A glutamate sits in a loop of cyanobacterial 1,4-dihydroxy-2-naphthoyl-CoA hydrolase, placing a negative charge right beside a patch of hydrophobic side chains. This surface is the target of an antibody Fv. All structures and outcomes here are a model's predictions, plausible but never measured.

Target: MPYERLIYLADTDAAGVVYFAHLLSICHEAYEFSLAQFGINIKDFFKDSPVALPITQAEIQFFRPLFCGDRIQIDFTVRSLSENEFQLQYKIYLAEIMVAKAKTRHVCIAPTARKRIPLPESLKHWLGYLSTLEETGI

Starting antibody: VH: EVQLVQSGAEVKKPGSSVKVSCKASGGTFRNSIISWVRQAPGQGLEWMGGITVIRGTTNYAQKFQGRVTITADESTSTAYMELSSLRSEDTAVYYCARGDIRRGWIDSWGQGTLVTVSS VL: NFMLTQPHSVSESPGKTVTISCTRSSGDIDDSFYYWYQQRPGSAPTTVIYRDNKRASGVPDRFSGSIDSSSNSASLTISGLKTEDEADYYCQSIDPYTVNLVFGGGTKLTVL

Folding the sequences together gives this model.
Amino acid sequence: MPYERLIYLADTDAAGVVYFAHLLSICHEAYEFSLAQFGINIKDFFKDSPVALPITQAEIQFFRPLFCGDRIQIDFTVRSLSENEFQLQYKIYLAEIMVAKAKTRHVCIAPTARKRIPLPESLKHWLGYLSTLEETGI
Amino acid sequence: EVQLVQSGAEVKKPGSSVKVSCKASGGTFRNSIISWVRQAPGQGLEWMGGITVIRGTTNYAQKFQGRVTITADESTSTAYMELSSLRSEDTAVYYCARGDIRRGWIDSWGQGTLVTVSS
Amino acid sequence: NFMLTQPHSVSESPGKTVTISCTRSSGDIDDSFYYWYQQRPGSAPTTVIYRDNKRASGVPDRFSGSIDSSSNSASLTISGLKTEDEADYYCQSIDPYTVNLVFGGGTKLTVL
């Protein structure tokens, strides 16, 4: 189910459009919303596991500008998955018209040692769940 | 369920204009995006343009820019497409198609209107 | 700005599976959503697939849509083919820069 988001005046810059870095932040809202819907509470998750999930790479492409009052939808899919990292691909659209797309690369690390470690099982289950949604098309 | 009923077939002479109507029933007309798509005999579907009813904004295919005018009347729940300077190659079945602005996909098609342009 | 290319015709026997391709001429296949319509002779089109892979209401689950980034194409797959599936099939997308609708040329499916 896509994440719905109304664009507010505070989301826009002096030119009246959504700044690209802010749209990536809105994509992150969709990512967190999906985790919550799956039953992963981010606040409790990081307390229970000594892991960090830094985003090491992000890309965004705008096809059309976004303005205050636009009601956008955001979907994302798992683009790649390995033992200790995953990539998400976001589609941002307004009434079925693509306005932007984005990609993020997430790496699981032990924050103290700054070493790559395997993804927690709860995240692997969440990523697997997302992959089954893509496969069924429902 | 939205149903779209179009006006009847027309025979026109080259150089004249035709105006086809598309009346919607069921659903909320002002939330509609109405597209016009034509199909010449034995040919594929060709998009002509559309209107987002609540905003009154139109979008036209470049091929028809300057010859096509798309309008909507909320009081009658009716969209219109007018094609001017008709030529024989404008002979086609003209369809209206409707999507809801909130969901964004075409959820209904009109029955089609045959427009024949002959001398 | 881009074109959608479909095979002119495909044919297959009842009970078999057929796949109809829709190849995007320029830009990334993932820059837009893809839609599929069925049109029987003398009838208006009806929506079969929306947003790449979602079935419209009343469409049997033997109809499916997919995207292949490596071939830059969308596909409609019909399994368990029935004689009533004989129709013309059109893919369609929306140019994200212009908001123009783009239709493929159509594919005539014959069920032998």
């Amino acid at each position: 189910m896509p994440y719905e988001r109304l664009i507010y005046l505070a989301d826009t810059d002096a030119a009246g459009v959504v700044y690209f870095a802010h749209l990536l932040s809105i994509c992150h809202e969709a990512y967190e919303f999906s985790l919550a819907q799956f039953g992963i509470n981010i606040k409790d998750f990081f307390k229970d596991s000594p892991v960090a999930l830094p985003i090491t790479q992000a890309e965004i492409q705008f096809f059309r500008p976004l303005f205050c009052g636009d009601r956008i939808q955001i979907d994302f899919t798992v683009r790649s998955l390995s033992e200790n990292e995953f990539q998400l691909q976001y589609k941002i659209y307004l009434a079925e018209i693509m306005v932007a797309k984005a990609k993020t690369r997430h790496v699981c690390i032990a924050p103290t040692a700054r070493k790559r470690i395997p993804l927690p099982e709860s995240l692997k289950h969440w990523l697997g769940y997302l992959s089954t949604l893509e496969e069924t098309g429902i | 369920e939205v149903q779209l009923v179009q006006s009847g077939a027309e025979v026109k002479k080259p150089g004249s204009s035709v105006k086809v109507s598309c009346k919607a029933s069921g659903g909320t007309f002002r939330n509609s995006i109405i597209s016009w798509v034509r199909q010449a005999p034995g040919q594929g579907l060709e998009w002509m343009g559309g209107i987002t009813v609540i905003r009154g904004t139109t979008n036209y295919a470049q091929k028809f820019q300057g010859r096509v005018t798309i309008t909507a009347d909320e009081s009658t729940s009716t969209a219109y497409m007018e094609l001017s300077s008709l030529r024989s190659e404008d002979t086609a079945v003209y369809y209206c198609a409707r999507g809801d602005i909130r969901r964004g996909w075409i959820d209904s098609w009109g029955q089609g209107t045959l427009v024949t342009v002959s001398s | 700005n881009f074109m959608l290319t479909q095979p002119h015709s495909v044919s297959e026997s009842p009970g078999k599976t057929v796949t109809i391709s829709c190849t995007r001429s320029s830009g990334d296949i993932d820059d837009s959503f893809y839609y599929w319509y069925q049109q029987r002779p003398g009838s208006a089109p009806t929506t079969v697939i929306y947003r790449d892979n979602k079935r419209a209401s009343g469409v049997p689950d033997r109809f499916s849509g997919s995207i292949d980034s490596s071939s830059n194409s969308a596909s409609l797959t019909i399994s368990g083919l029935k004689t009533e599936d004989e129709a013309d099939y059109y893919c369609q997308s929306i140019d994200p820069y212009t908001v123009n609708l783009v239709f493929g040329g159509g594919t005539k499916l014959t069920v032998l």

Numbering is sequential along each chain. At the start, the target's Glu96 meets light-chain Phe33, Tyr35 and Arg51. Light-chain aspartates pair with target Lys91 and Lys101, while CDR-L3 covers target Phe63 and Ile97. Each candidate is built on, and compared with, the baseline: the best design so far.

The first candidate is light-chain Ser32→Ile/Phe33→Tyr. Ser32 grazes target Met98, while Phe33 nestles among target Lys91, Tyr93, Glu96 and Met98. The pair is far inferior by the score, and no reliable pose emerges. Added bulk or a buried hydroxyl may disturb a snug fit.

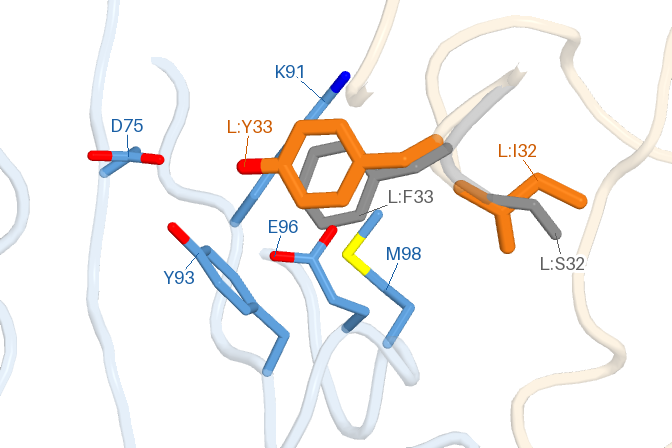
Light-chain Ser32→Ile/Phe33→Tyr overlaid on the earlier pose, with old side chains gray, new ones orange, and target residues, including Tyr93, Glu96 and Met98, blue. Dashes in these pictures mark polar contacts in a single prediction; the description keeps to bonds found in a majority of the models.

Next comes heavy-chain Trp105→Lys/light-chain Pro96→Val. The tryptophan just reaches target Glu96, and the proline rests on target Phe63. The calculation favors this pair, which becomes the baseline. The lysine lies against Glu96, and the valine touches target Phe63 and Met98 while its backbone hydrogen-bonds to target Arg64. Complementary charge or wider hydrophobic contact could explain the gain, although light-chain Asp30 loses its salt bridge to target Lys91.

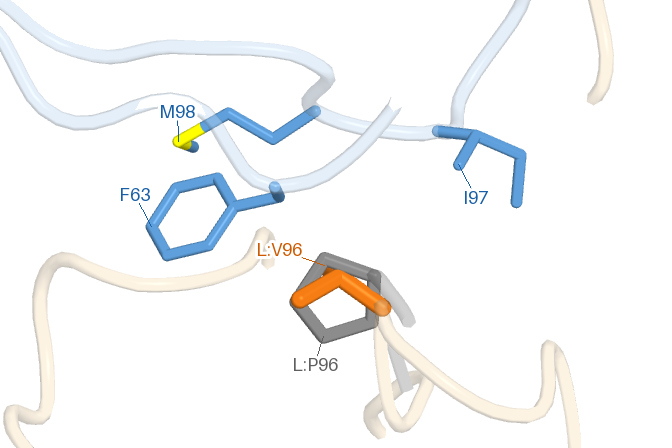
Light-chain Pro96→Val beside target Phe63, Ile97 and Met98.

Heavy-chain Arg102→Ile/Lys105→His replaces an arginine that brushes target Ala95 and the lysine against target Glu96. The score is about level, so the baseline stays. Both new residues make only faint contact, suggesting a tolerant edge of the interface.

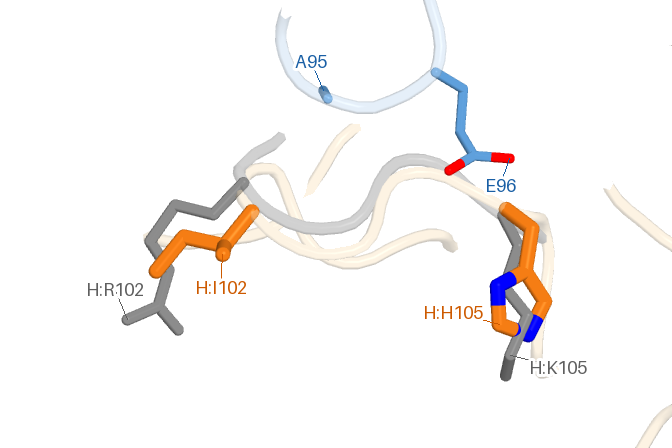
Heavy-chain Arg102→Ile/Lys105→His near target Ala95 and Glu96.

In heavy-chain Arg102→Gly/light-chain Asp31→Thr/Lys54→Arg, the arginine and lysine being replaced only skim target Ala95 and Gly137, but Asp31 leans on target Phe63 and pairs with target Lys101. The calculation strongly disfavors the trio and cannot place the antibody with confidence. Losing the aspartate's charge is a plausible cause.

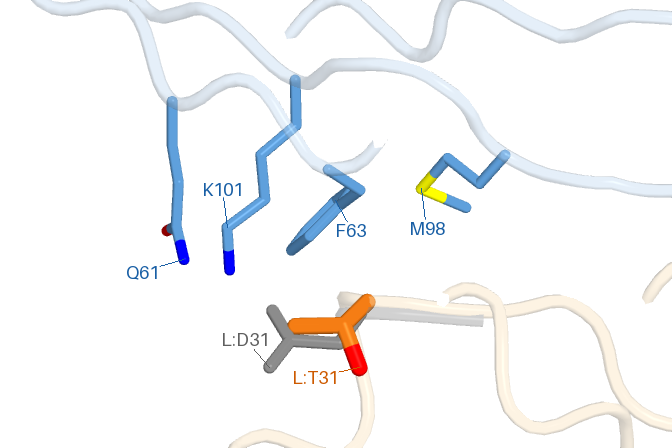
Light-chain Asp31→Thr overlaid on the earlier pose, near target Phe63 and Lys101.

Light-chain Asp30→Tyr/Tyr35→Met changes an aspartate loosely touching target Gln89, Lys91, Met98 and Lys101, and a tyrosine hydrogen-bonded to target Glu96. It proves far inferior by the score, with no dependable pose. Methionine cannot replace that hydrogen bond, which may contribute.

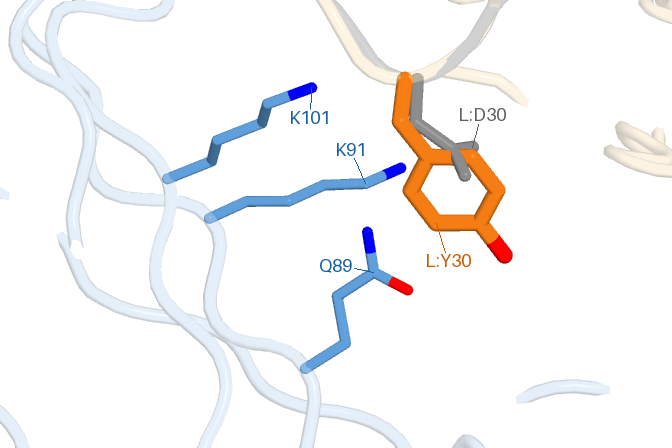
Light-chain Asp30→Tyr with target Gln89, Lys91 and Lys101.

Light-chain Ser32→Arg/Val96→Met alters the serine next to target Met98 and the valine on target Phe63 and Met98. This candidate is heavily disfavored by the calculation, and its placement is uncertain. The longer side chains may simply lack room.

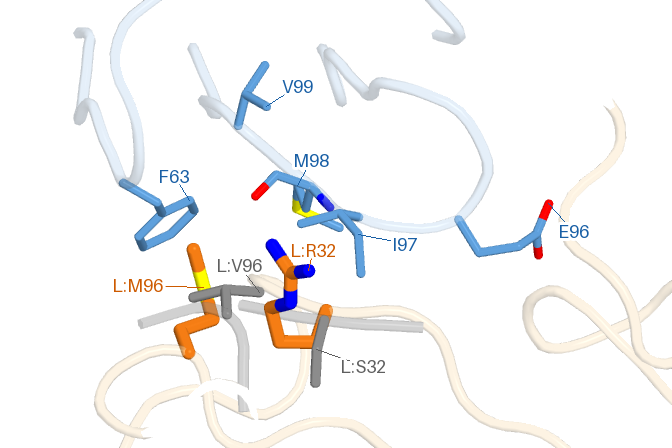
Light-chain Ser32→Arg/Val96→Met overlaid on the earlier pose, around target Phe63, Ile97 and Met98.

Heavy-chain Arg102→Asp/light-chain Ile94→Tyr swaps the arginine near target Ala95 and an isoleucine resting on target Ile97. The result is superior by the score, and both mutations carry forward. The tyrosine keeps the Ile97 contact and adds hydrogen bonds to the target backbone at Glu96 and Met98, while the light-chain Asp30 salt bridge returns. Since the new aspartate only brushes Ala95, the tyrosine seems the likelier contributor, though it is not tested alone.

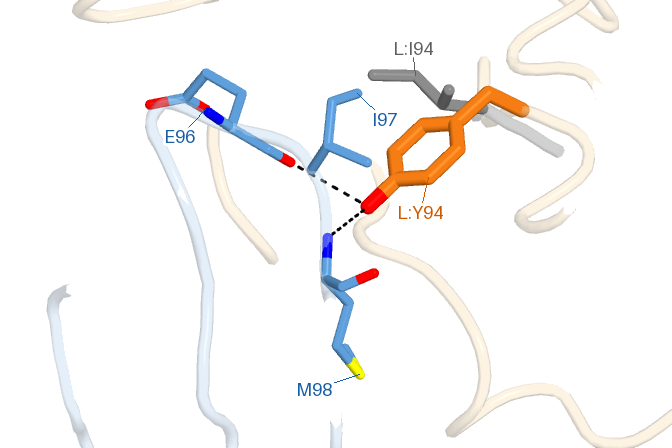
Light-chain Ile94→Tyr beside target Glu96, Ile97 and Met98.

Heavy-chain Ile101→Thr/light-chain Leu101→Arg involves an isoleucine grazing target Ala95 and a leucine with no lasting target contact. The calculation is essentially indifferent, and neither mutation is kept. The replacements stay just as peripheral, and light-chain Asp30 loses its salt bridge.

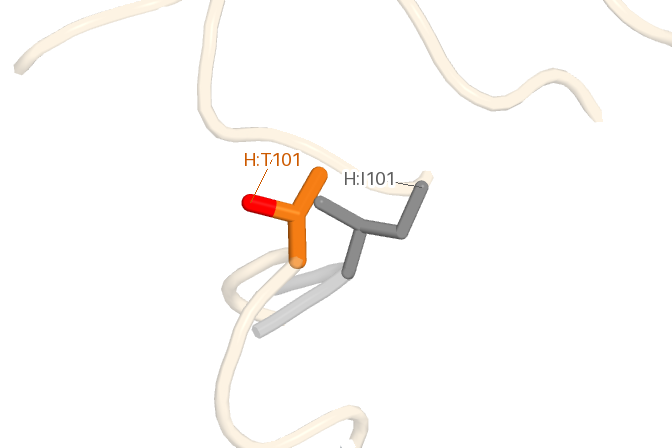
Heavy-chain Ile101→Thr, with no target residue close enough to draw.

Light-chain Ala56→Ser/Asn100→His/Leu101→Arg changes three residues that do not consistently touch the target. The calculation favors the set, making it the new baseline. The new residues make no steady contact either, and the light-chain Asp30 salt bridge drops out, so the contacts do not explain the gain.

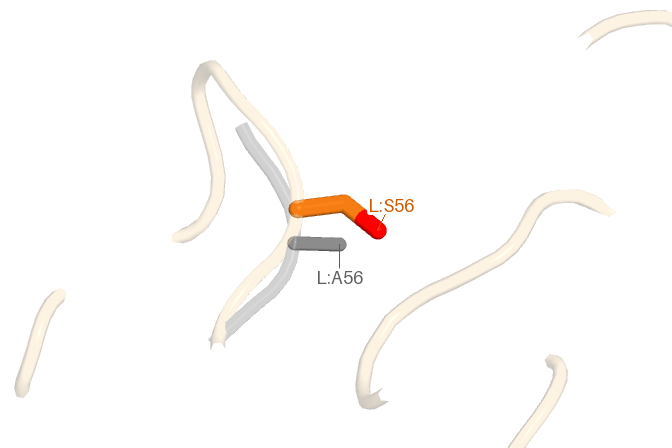
Light-chain Ala56→Ser, with no target residue in drawing range.

Heavy-chain Arg103→Gly/light-chain Tyr94→Ile removes an arginine skimming target Ala95 and Glu96, along with the tyrosine bonded to the target backbone. This is inferior by the score. Isoleucine touches target Glu96 and Ile97 but lacks the hydrogen bonds. Glu96 now pairs with light-chain Arg101, losing interactions with light-chain Phe33, Tyr35 and Arg51. The tyrosine may help hold this target loop in register.

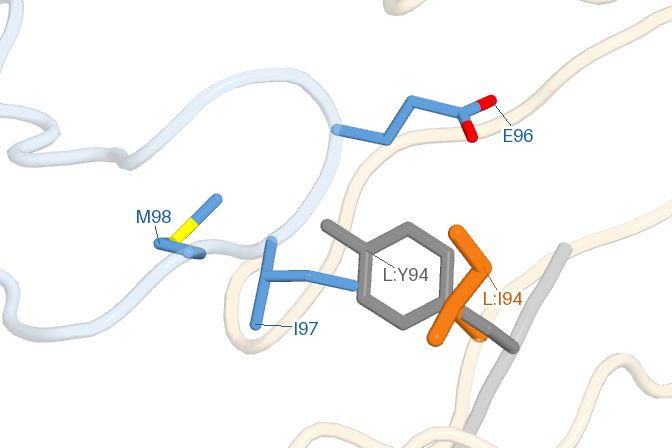
Light-chain Tyr94→Ile beside target Glu96, Ile97 and Met98.

In heavy-chain Gly104→Ile/light-chain Tyr50→Gly, both original residues lightly touch target Glu96, and the glycine also borders target Ala95. The calculation disfavors the change. The isoleucine contacts target Glu96 and Ile97 and adds a backbone hydrogen bond, but the new glycine falls out of contact and light-chain Arg51 loses its salt bridge to Glu96. The added contacts apparently fail to cover those losses.

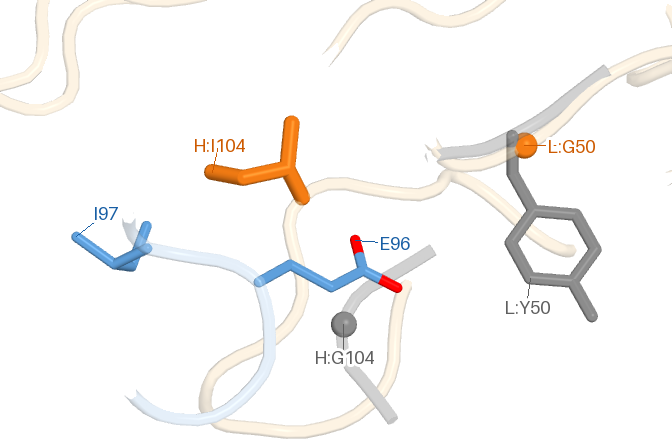
Heavy-chain Gly104→Ile/light-chain Tyr50→Gly near target Glu96 and Ile97, with the old binder overlaid on the new pose.

Light-chain Tyr35→His/Arg51→Lys changes two polar partners of target Glu96, and the arginine also lies against and hydrogen-bonds to target Tyr93. The candidate is far inferior by the score. Histidine scarcely reaches Glu96, which pairs with light-chain Arg101 instead, and lysine retains only the packing against Tyr93. Reach and hydrogen-bond geometry seem to matter beyond charge alone.

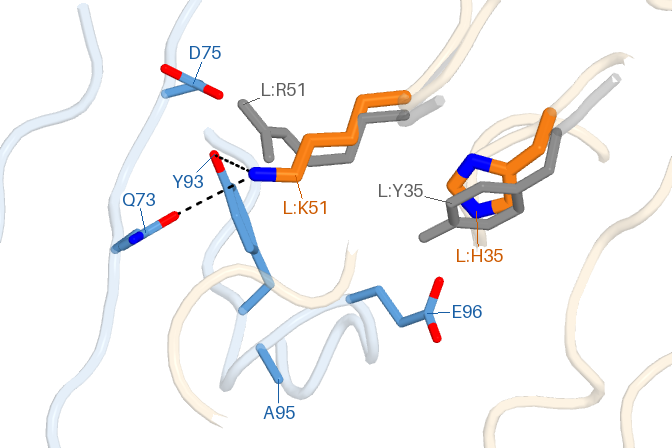
Light-chain Tyr35→His/Arg51→Lys near target Tyr93, Ala95 and Glu96.

Heavy-chain Asp102→Thr/light-chain Tyr97→Ile replaces the aspartate near target Ala95 and a tyrosine lying on target Phe63. It is strongly disfavored by the calculation. Isoleucine preserves a backbone hydrogen bond to target Arg64 but loses Phe63, and light-chain Phe33 slips off target Lys91. A flat ring probably suits Phe63 better than a branched side chain does here.

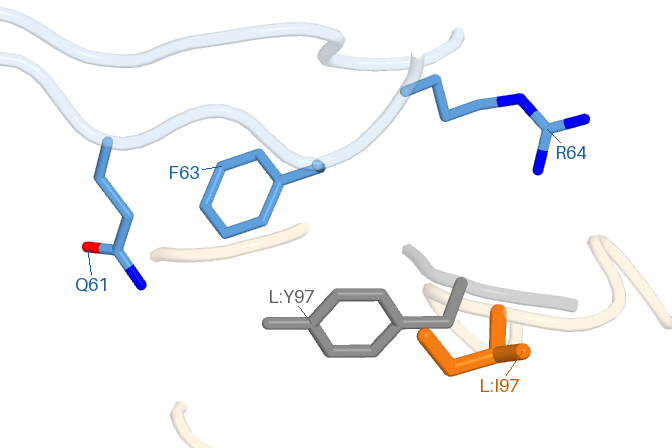
Light-chain Tyr97→Ile with target Gln61, Phe63 and Arg64.

Light-chain Phe33→Met/Tyr35→Trp revisits the ring between target Lys91, Tyr93, Glu96 and Met98, and the hydroxyl bonded to Glu96. By the score, it is far inferior. Methionine holds only Tyr93, and tryptophan touches Glu96 without a hydrogen bond. Light-chain Arg51 and Tyr94 also lose bonds to Glu96, while a new salt bridge from heavy-chain Arg55 to target Asp70 suggests that the antibody shifts.

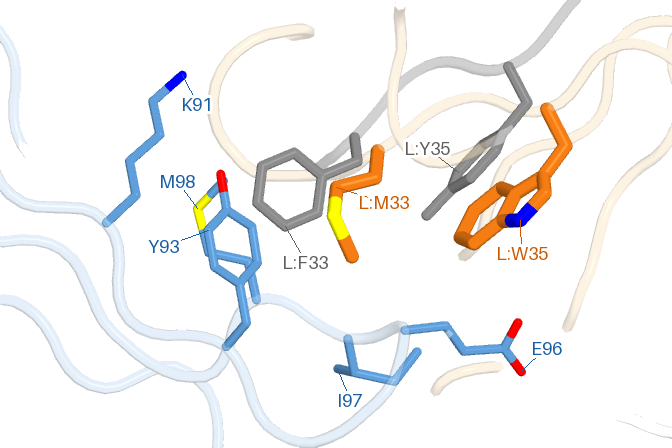
Light-chain Phe33→Met/Tyr35→Trp among target Lys91, Tyr93, Glu96 and Met98.

Heavy-chain Lys105→Trp/light-chain Asp31→Leu exchanges the lysine on target Glu96 and the aspartate that meets target Phe63 and Lys101. The calculation disfavors it by a wide margin. Tryptophan only grazes Glu96. Leucine still contacts Phe63, but Lys101 loses its salt bridges to both light-chain Asp31 and Asp28, a likely part of the cost.

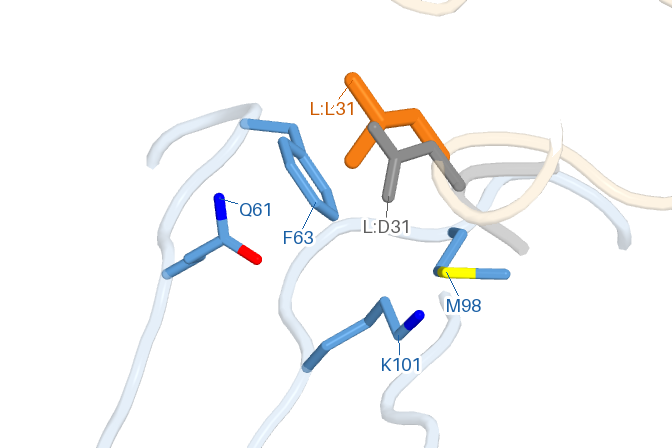
Light-chain Asp31→Leu near target Phe63, Met98 and Lys101.

Light-chain Phe33→Trp/Tyr35→Phe/Tyr94→Leu alters three aromatic residues around target Glu96, the two tyrosines hydrogen-bonding to its side chain and backbone respectively. The outcome is far inferior by the score, without a trustworthy pose. Removing both hydroxyls while enlarging the neighboring ring may leave the glutamate poorly accommodated.

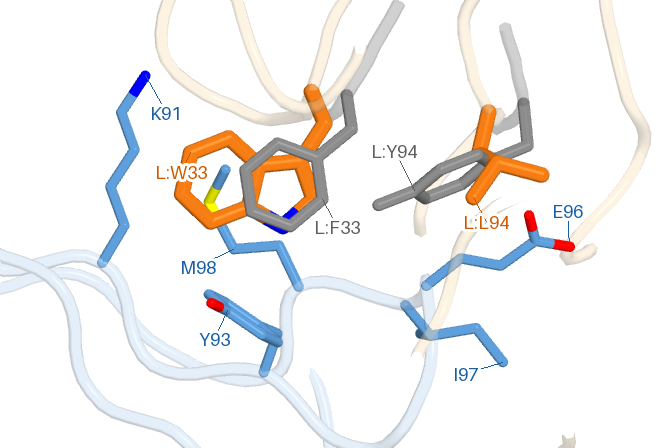
Light-chain Phe33→Trp/Tyr94→Leu near target Tyr93, Glu96, Ile97 and Met98.

Heavy-chain Arg103→His/Gly104→Lys/light-chain Tyr35→Asn changes two residues at the fringe of target Ala95 and Glu96, plus the tyrosine bonded to Glu96. The calculation sharply disfavors it and settles on no convincing pose. Asparagine may be too short to stand in for tyrosine, though the heavy-chain mutations could also contribute.

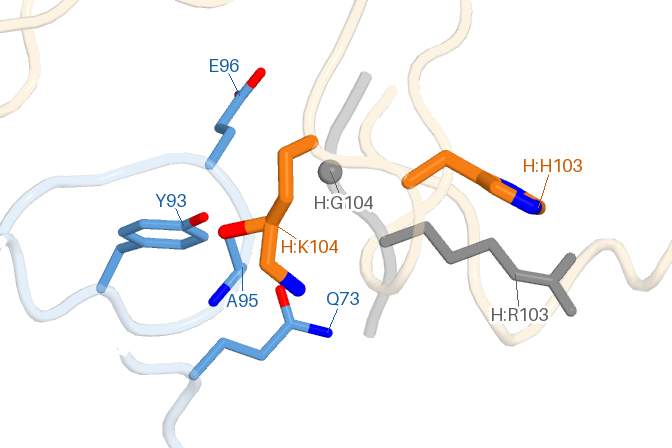
Heavy-chain Arg103→His/Gly104→Lys near target Tyr93, Ala95 and Glu96.

The best design overall combines heavy-chain Arg102→Asp/Trp105→Lys with light-chain Ala56→Ser/Ile94→Tyr/Pro96→Val/Asn100→His/Leu101→Arg. It is far superior to the start by the score, and its interface is predicted with moderate confidence.

Final antibody: VH: EVQLVQSGAEVKKPGSSVKVSCKASGGTFRNSIISWVRQAPGQGLEWMGGITVIRGTTNYAQKFQGRVTITADESTSTAYMELSSLRSEDTAVYYCARGDIDRGKIDSWGQGTLVTVSS VL: NFMLTQPHSVSESPGKTVTISCTRSSGDIDDSFYYWYQQRPGSAPTTVIYRDNKRSSGVPDRFSGSIDSSSNSASLTISGLKTEDEADYYCQSYDVYTVHRVFGGGTKLTVL

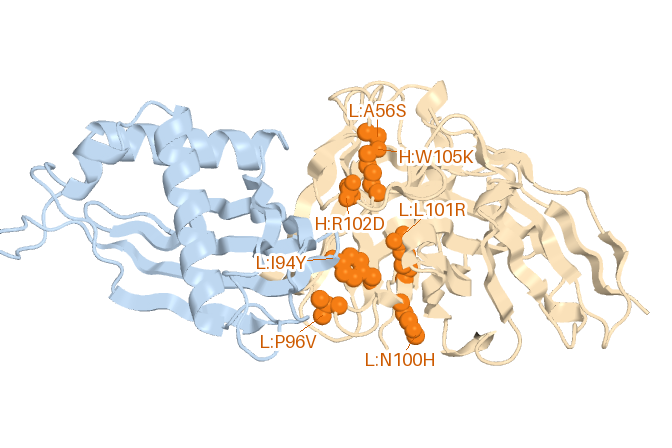
The final complex, with the target pale blue, the antibody pale orange, and side chains that differ from the start as orange spheres.

The predictions favor a binder that surrounds target Glu96, chiefly through the light chain: Tyr35 for a hydrogen bond, Arg51 for a salt bridge, Phe33 for close packing and Tyr94 for bonds to the target backbone. Heavy-chain Lys105 joins them, though it appears replaceable. For the hydrophobic patch of target Phe63, Ile97 and Met98, they favor compact valines at light-chain 96 and 99 and an aromatic ring at light-chain 97. Target Lys101 is matched by acidic light-chain Asp28 and Asp31, and target Lys91 by light-chain Asp52, whereas the light-chain Asp30 salt bridge looks dispensable.

The predictions disfavor candidates that enlarge light-chain Ser32, neutralize light-chain Asp31 or replace the light-chain partners of target Glu96, even with similar residues. Because every candidate carries several mutations, these preferences for single positions remain inferences.